# Nanobody variants against a putative bacterial endonuclease

Target, a putative bacterial endonuclease (possibly a single domain of it): MFTVYVLHCPSYNKIYIGFTSDLESRLKSHNIFASKGWTIKFRPWVLIYTEEYTSKAEAMKREKNFKGAKGRAEIWNMIKLRKDN

Starting nanobody (VHH), numbered sequentially along the chain: QVQLVESGGGLVQAGGSLRLSCAASGRTGSALNIGWFRQAQGKEREFVATILLISSTTYYTNSVKGRFTISRDDATNTVYLQMNSLKPEDTAIYYCAASRHFSLFRRQRARNYDYWGQGTQVTVSS

This is the structural model for those sequences.
Amino acid sequence: MFTVYVLHCPSYNKIYIGFTSDLESRLKSHNIFASKGWTIKFRPWVLIYTEEYTSKAEAMKREKNFKGAKGRAEIWNMIKLRKDN
Amino acid sequence: QVQLVESGGGLVQAGGSLRLSCAASGRTGSALNIGWFRQAQGKEREFVATILLISSTTYYTNSVKGRFTISRDDATNTVYLQMNSLKPEDTAIYYCAASRHFSLFRRQRARNYDYWGQGTQVTVSS
Repeated sequence: MFTVYVLHCPSYNKIYIGFTSDLESRLKSHNIFASKGWTIKFRPWVLIYTEEYTSKAEAMKREKNFKGAKGRAEIWNMIKLRKDN
Repeated sequence: QVQLVESGGGLVQAGGSLRLSCAASGRTGSALNIGWFRQAQGKEREFVATILLISSTTYYTNSVKGRFTISRDDATNTVYLQMNSLKPEDTAIYYCAASRHFSLFRRQRARNYDYWGQGTQVTVSS
């Protein structure tokens, strides 16, 4: 199982888009255990969206789609409107 | 697949308390979102509370805030709904529901939950 996920940092109004085969471990790394990387600068992170896939290739394709201009706009629209879709 | 079994329903007088349990089995995983919905006779199924298992973050509908508490037992894959200060308006069939898909802003929508229990009756008499 592969999970495409979106994090939001309310304090700095940042988003992070990723995919992983172990979401629990990855979230703990972002919020707690990692000592390096961009995401530690904007803790705490709130998980706002997930999608699960059985195929790694489909998860990677979805993550790339989310990271594009249209995908990021969709994510920001979810955050702004809070009642869509 | 995920299977959900509710228990703990019953008859209680107004002001009383009940604790509902939702035992989850199968491929429960860390991304599972478990919630409670209720359906009173003649009404649509409505959101009560949810817990996102990966972070233990909880969400409640306004009418139950301060009275109901959703929690989990990590060891047993069981989610609880502690219902205090019960009112006749809380009378309903309570359903446990789960989803591997999570959206923070659409967590109140029953259609976003893929797995459902069979329900447990809660009756609050005046």

The site comprised a strand of the target (V46–E52) and helical patches around L23 and M78. In the starting design, the binder's CDR3 paired with the strand through the backbones of F102 and L104 and reached the M78 helix with F105, while CDR2 touched the target's L47 and the L23 helix.

Nothing was assayed; all structures and effects on binding were computed. Every mutation was in the binder, and each variant was compared with the parent sequence, meaning the best design up to that point.

## CDR3 and the target strand

Q108Y replaced a CDR3 glutamine that had no stable contact with the target. On a first assessment, it appeared neutral for predicted binding and was not retained. The variant could not be placed reliably, leaving the tyrosine's role unknown.

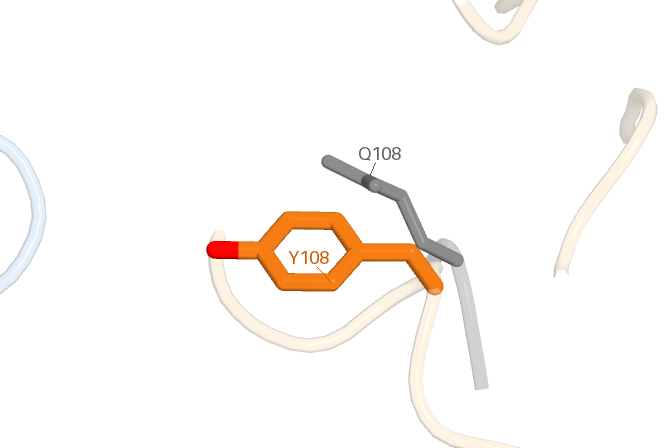
Q108Y, with no target residue near enough to draw; close-ups show old side chains in gray, new ones in orange and target residues in blue. The close-ups each come from a single predicted structure, whose polar contacts are dashed; some don't hold up in repeat predictions, and the text doesn't count them.

S30T/L104A changed a CDR1 serine without lasting contacts and a leucine that lay against the target's I48 and hydrogen-bonded to its backbone. This binder was predicted to be weaker than the parent sequence. Its pose was uncertain. Alanine can still form backbone bonds, so lost hydrophobic packing was a plausible cause, although S30T was not tested separately.

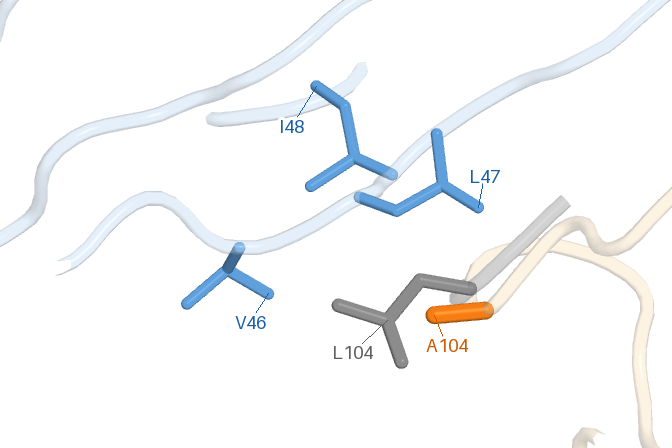
L104A superimposed on the parent pose, beside target V46, L47 and I48.

## CDR2 and the helical patches

I54A/S103H altered an isoleucine resting on the target's L23, E24 and L27 and a serine against its Y49. Predicted affinity improved greatly, and both mutations were carried forward. A54 touched only L23, while H103 kept Y49 and also reached M78. Less bulk may have eased the fit of CDR2, and the histidine ring may have linked strand and helix, but their contributions could not be separated.

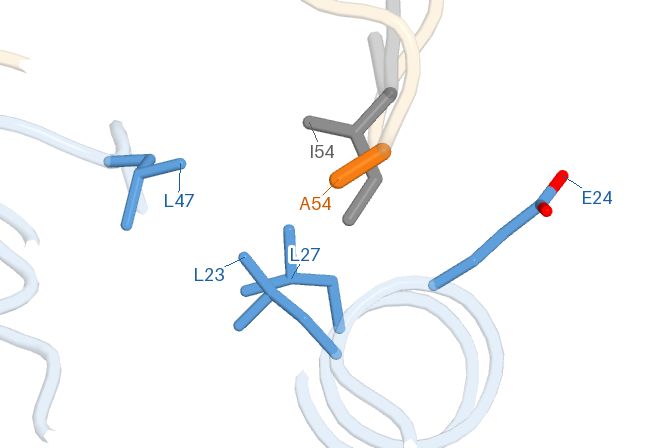
I54A beside target L23, E24, L27 and L47.

T57Q lengthened a CDR2 residue that had made no consistent contact. Against the parent sequence, the variant ranked higher for predicted binding and replaced it. Q57 lay on the target's V46 and L47 and hydrogen-bonded to the L47 backbone, suggesting that glutamine had the reach threonine lacked. Elsewhere, binder S30 and A54 engaged target E24 and binder L52 gained packing on L47, while F105 left the target's I48 and I79.

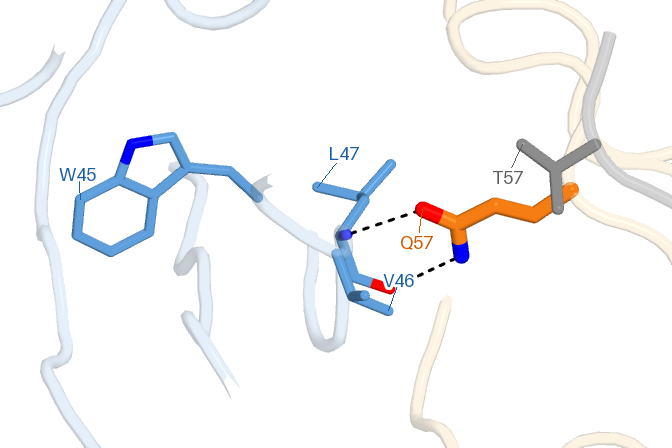
T57Q beside target W45, V46 and L47.

Q57D/F105R changed that glutamine and the phenylalanine, now against the target's M78, L81 and R82. The modelled interaction kept about the same strength, and the parent sequence stood. D57 only grazed V46 and L47, while R105 retained M78 and L81, perhaps through its aliphatic stem. The contacts did not explain why losing the hydrogen bond cost so little.

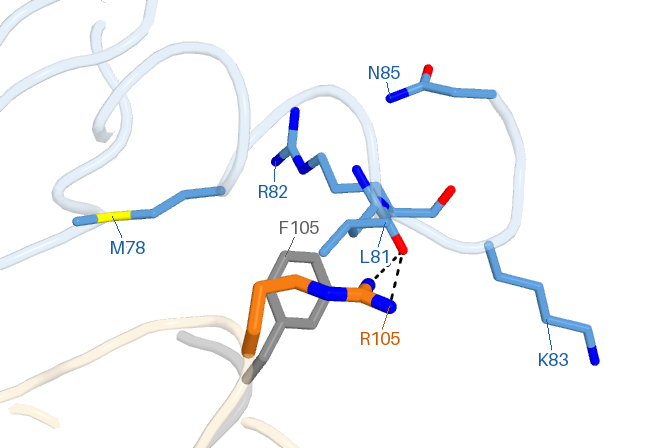
F105R beside target M78, L81, R82, K83 and N85.

## CDR1 and the hydrophobic contacts

L32K introduced a positive charge at a CDR1 position without persistent contacts. It appeared to hurt predicted binding and was set aside. K32 packed on the target's L23 and formed a salt bridge with E52. However, binder R100 lost its packing on E52, S30 lost its hydrogen bond to E24, and framework D74 approached the similarly charged E24. These changes may have outweighed the new ion pair.

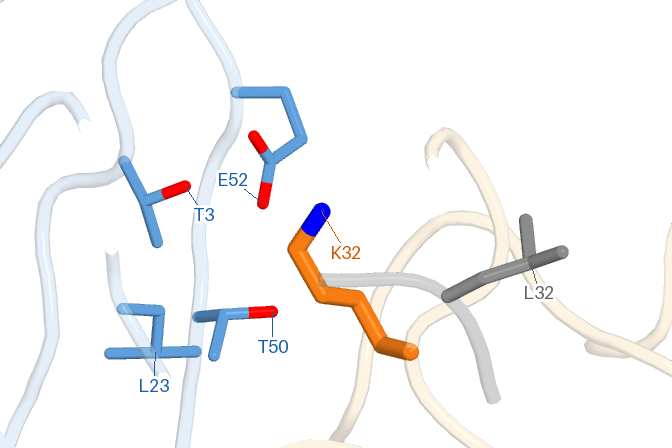
L32K beside target T3, L23, T50 and E52.

A54L/F102E replaced the alanine against the target's L23 and E24 and the phenylalanine that packed on I48 and T50 and bonded to T50 through its backbone. The binder was predicted to be far weaker than the parent sequence. No reliable pose emerged. A carboxylate in a hydrophobic contact, renewed bulk at position 54, or both could have been responsible.

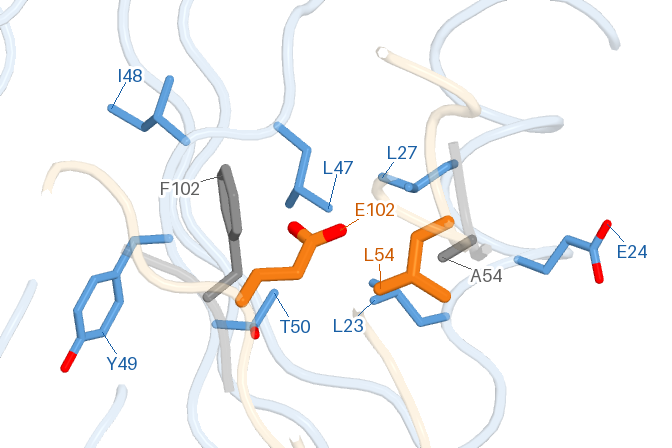
F102E and A54L superimposed on the parent pose, with target L23, E24, L27 and L47–T50.

F105L/Q108Y combined a smaller side chain against the target's M78, L81 and R82 with a tyrosine in place of the unengaged glutamine. Computed affinity rose sharply, and this became the parent sequence. L105 preserved those contacts, binder L104 gained target M78, and binder S30 packed on target E24. Y108 made no stable contact. Leucine may have seated CDR3 better against the helix, but F105L was never tested alone.

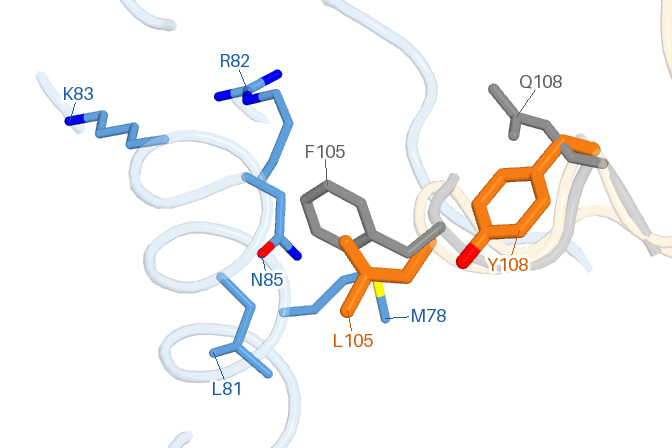
F105L and Q108Y with target M78, L81, R82, K83 and N85.

H101F/L105Q replaced that leucine and a histidine that touched the target's E51 and E52 and hydrogen-bonded to the E52 backbone. The variant ranked far below the parent sequence for predicted binding. F101 merely brushed the strand. Q105 bonded to the M78 backbone and touched L81 and R82, but binder L104 lost M78. Removing a polar contact from the acidic stretch and making the helix contact less hydrophobic may both have mattered.

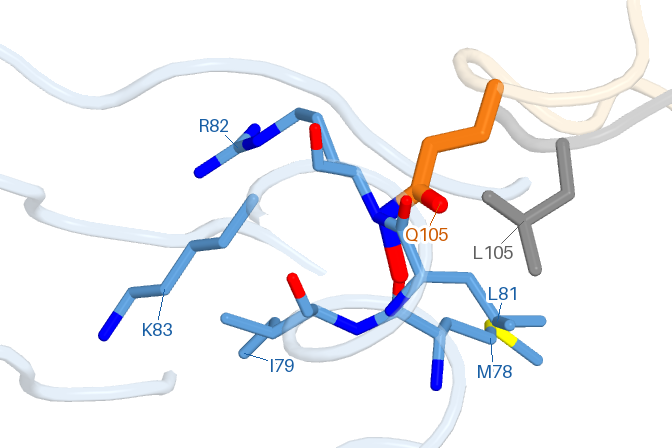
L105Q beside target M78, I79, L81, R82 and K83.

## Around the edges of the site

S99A removed a hydroxyl from a CDR3 residue with no regular target contact. The interaction was predicted to hold its strength, and the mutation was not adopted. A99 also stayed clear of the target, consistent with a minor role.

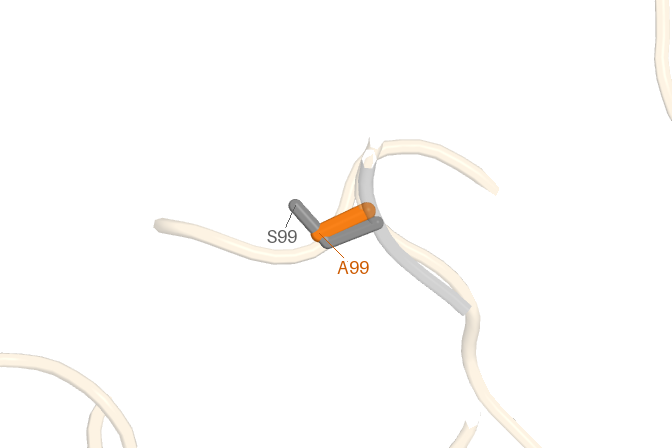
S99A, with no target residue near enough to draw.

L32K/R107Y changed two residues that lacked stable contacts. The pair appeared to help predicted binding and was carried forward. K32 again touched the target's L23 and formed a salt bridge with E52, while binder S30 lost E24. Y107 only skimmed the target's K83, but Y108 now packed against it. Because L32K alone had been unfavorable earlier, the gain could have reflected R107Y, the intervening F105L/Q108Y, or their interplay with the lysine.

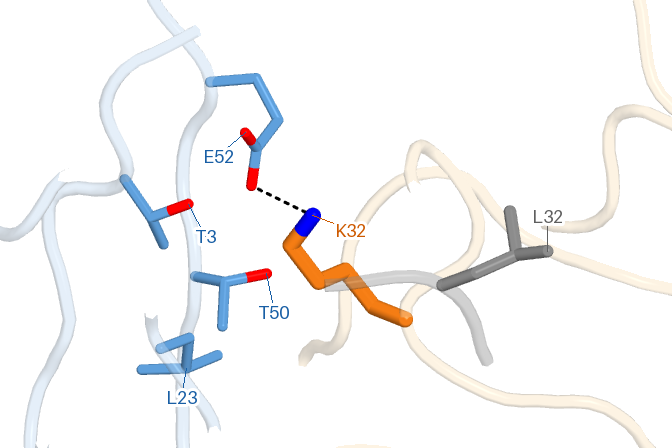
L32K beside target T3, L23, T50 and E52.

Y59H shortened a CDR2 side chain that lightly touched the target's V46, L47 and N85. This binder was weaker than the parent sequence in the prediction. H59 retained only a faint contact with N85, suggesting that even the tyrosine's loose cover of the hydrophobic strand residues was useful.

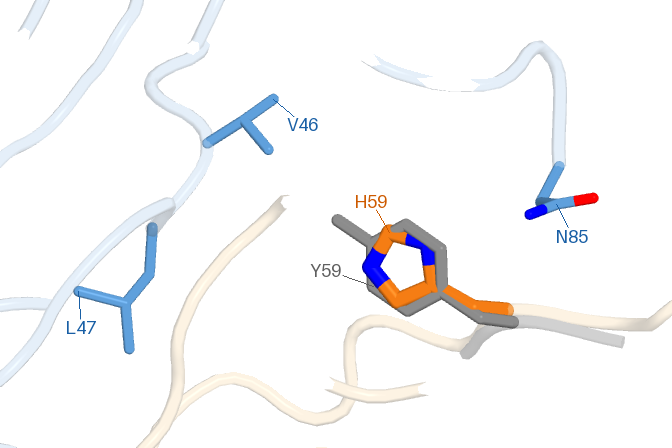
Y59H beside target V46, L47 and N85.

## The L23 helix and adjoining strand

A54G removed the methyl group lying against the target's L23 and E24. Predicted affinity was reduced. G54 lost L23 and scarcely reached E24 and L27. The methyl probably provided useful packing, and glycine may also have loosened the loop.

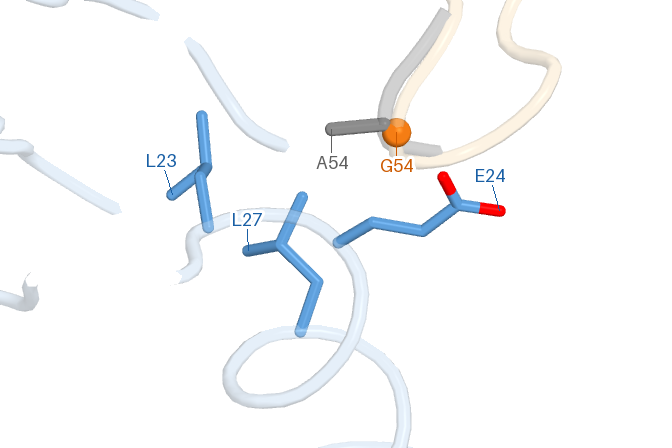
A54G beside target L23, E24 and L27.

F102Y added a hydroxyl to the residue that packed on the target's I48 and made backbone hydrogen bonds with T50. Compared with the parent sequence, it ranked far lower for modelled binding. The pose shifted, and Y102 lay against L23 and T50 without those bonds. Binder K32 lost its salt bridge and H103 left the target's Y49, despite a new salt bridge between binder R72 and target E24. The snug, nonpolar space apparently could not accommodate the hydroxyl without disturbing the strand pairing.

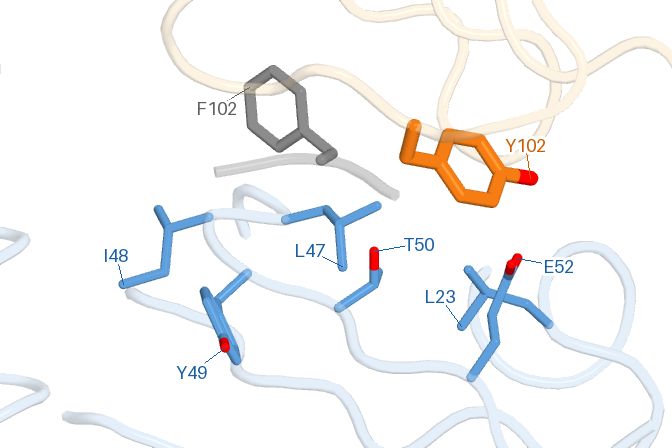
F102Y beside target L23, L47–T50 and E52.

## The flanks of CDR3 and CDR2

R100Y/L105Q replaced an arginine now only marginally touching the target's E52 and the leucine on M78, L81 and R82. The predicted interaction lost strength. Y100 remained marginal. Q105 bonded to the M78 backbone and packed on M78 and L81, while binder Y108 lost target K83. Both variants containing L105Q thus fared worse, hinting that this bond was a poor substitute for leucine's fit, although each carried another mutation.

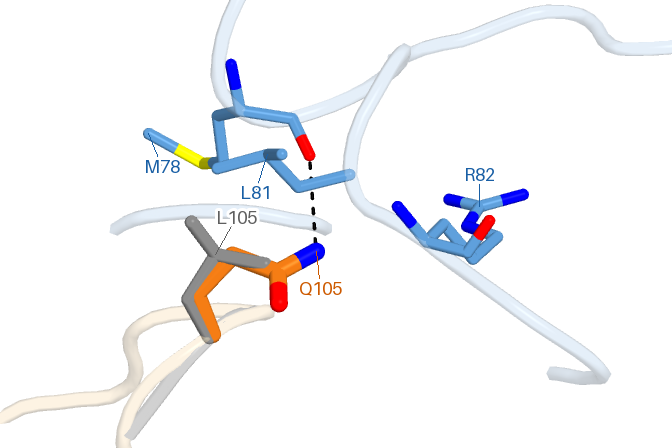
L105Q beside target M78, L81 and R82.

L53M exchanged a CDR2 residue in glancing contact with the target's E24. It appeared neutral for predicted binding and was not kept. M53 was equally peripheral, which probably explained the tolerance.

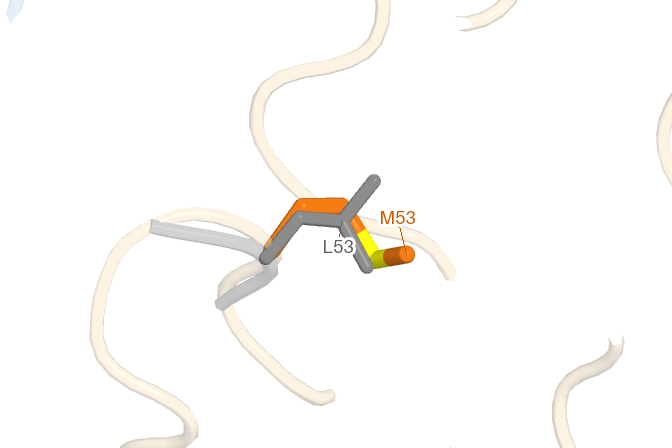
L53M, with no target residue near enough to draw.

A54H/S55W enlarged the alanine on the target's L23 and E24 and a serine that grazed L27 and L47. The binder was expected to be weaker than the parent sequence. H54 kept E24 but lost L23, while W55 spread over L27, K28 and N31. The added bulk may have displaced CDR2, though neither mutation was isolated.

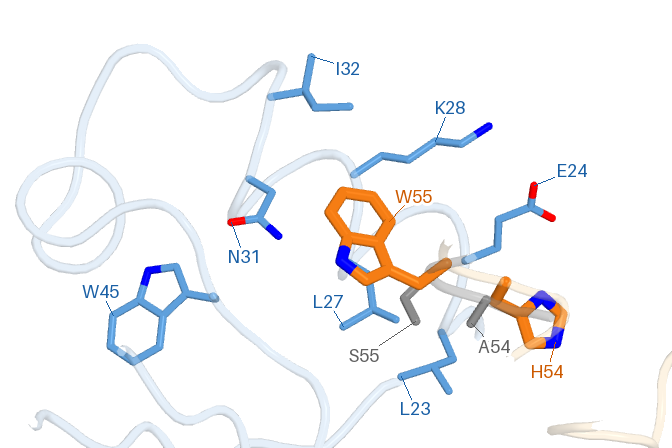
S55W and A54H with target L23, E24, L27, K28, N31, I32 and W45.

## The overall interface

The best design carried L32K/I54A/T57Q/S103H/F105L/R107Y/Q108Y. It was predicted to bind far better than the starting nanobody, with a confidently modelled interface.

Final sequence: QVQLVESGGGLVQAGGSLRLSCAASGRTGSAKNIGWFRQAQGKEREFVATILLASSQTYYTNSVKGRFTISRDDATNTVYLQMNSLKPEDTAIYYCAASRHFHLLRYYRARNYDYWGQGTQVTVSS

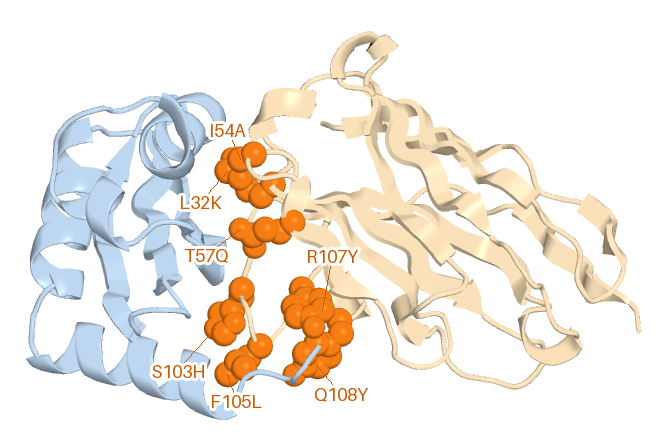
The final complex, with the target in pale blue, the binder in pale orange and side chains differing from the start as orange spheres.

The predictions favored a CDR3 paired with the target strand, with F102 and L104 bonding to T50 and I48 and packing hydrophobic side chains on I48. The best design covered the target's Y49 and M78 with H103, the M78–R82 patch with L105, and K83 with Y108, although these gains came from paired mutations. In CDR2, the predictions favored a small alanine at 54 against the target's L23, glutamine at 57 reaching the L47 backbone, and tyrosine at 59, with L52 remaining on L47. The binder's K32 salt bridge to target E52 accompanied a gain only in combination with other changes.

The clearest mutations to avoid were F102Y, A54G and Y59H, each unfavorable alone. Paired variants also argued, less firmly, against a charge at 102, bulk at 54 and 55, phenylalanine at 101, alanine at 104 and glutamine at 105.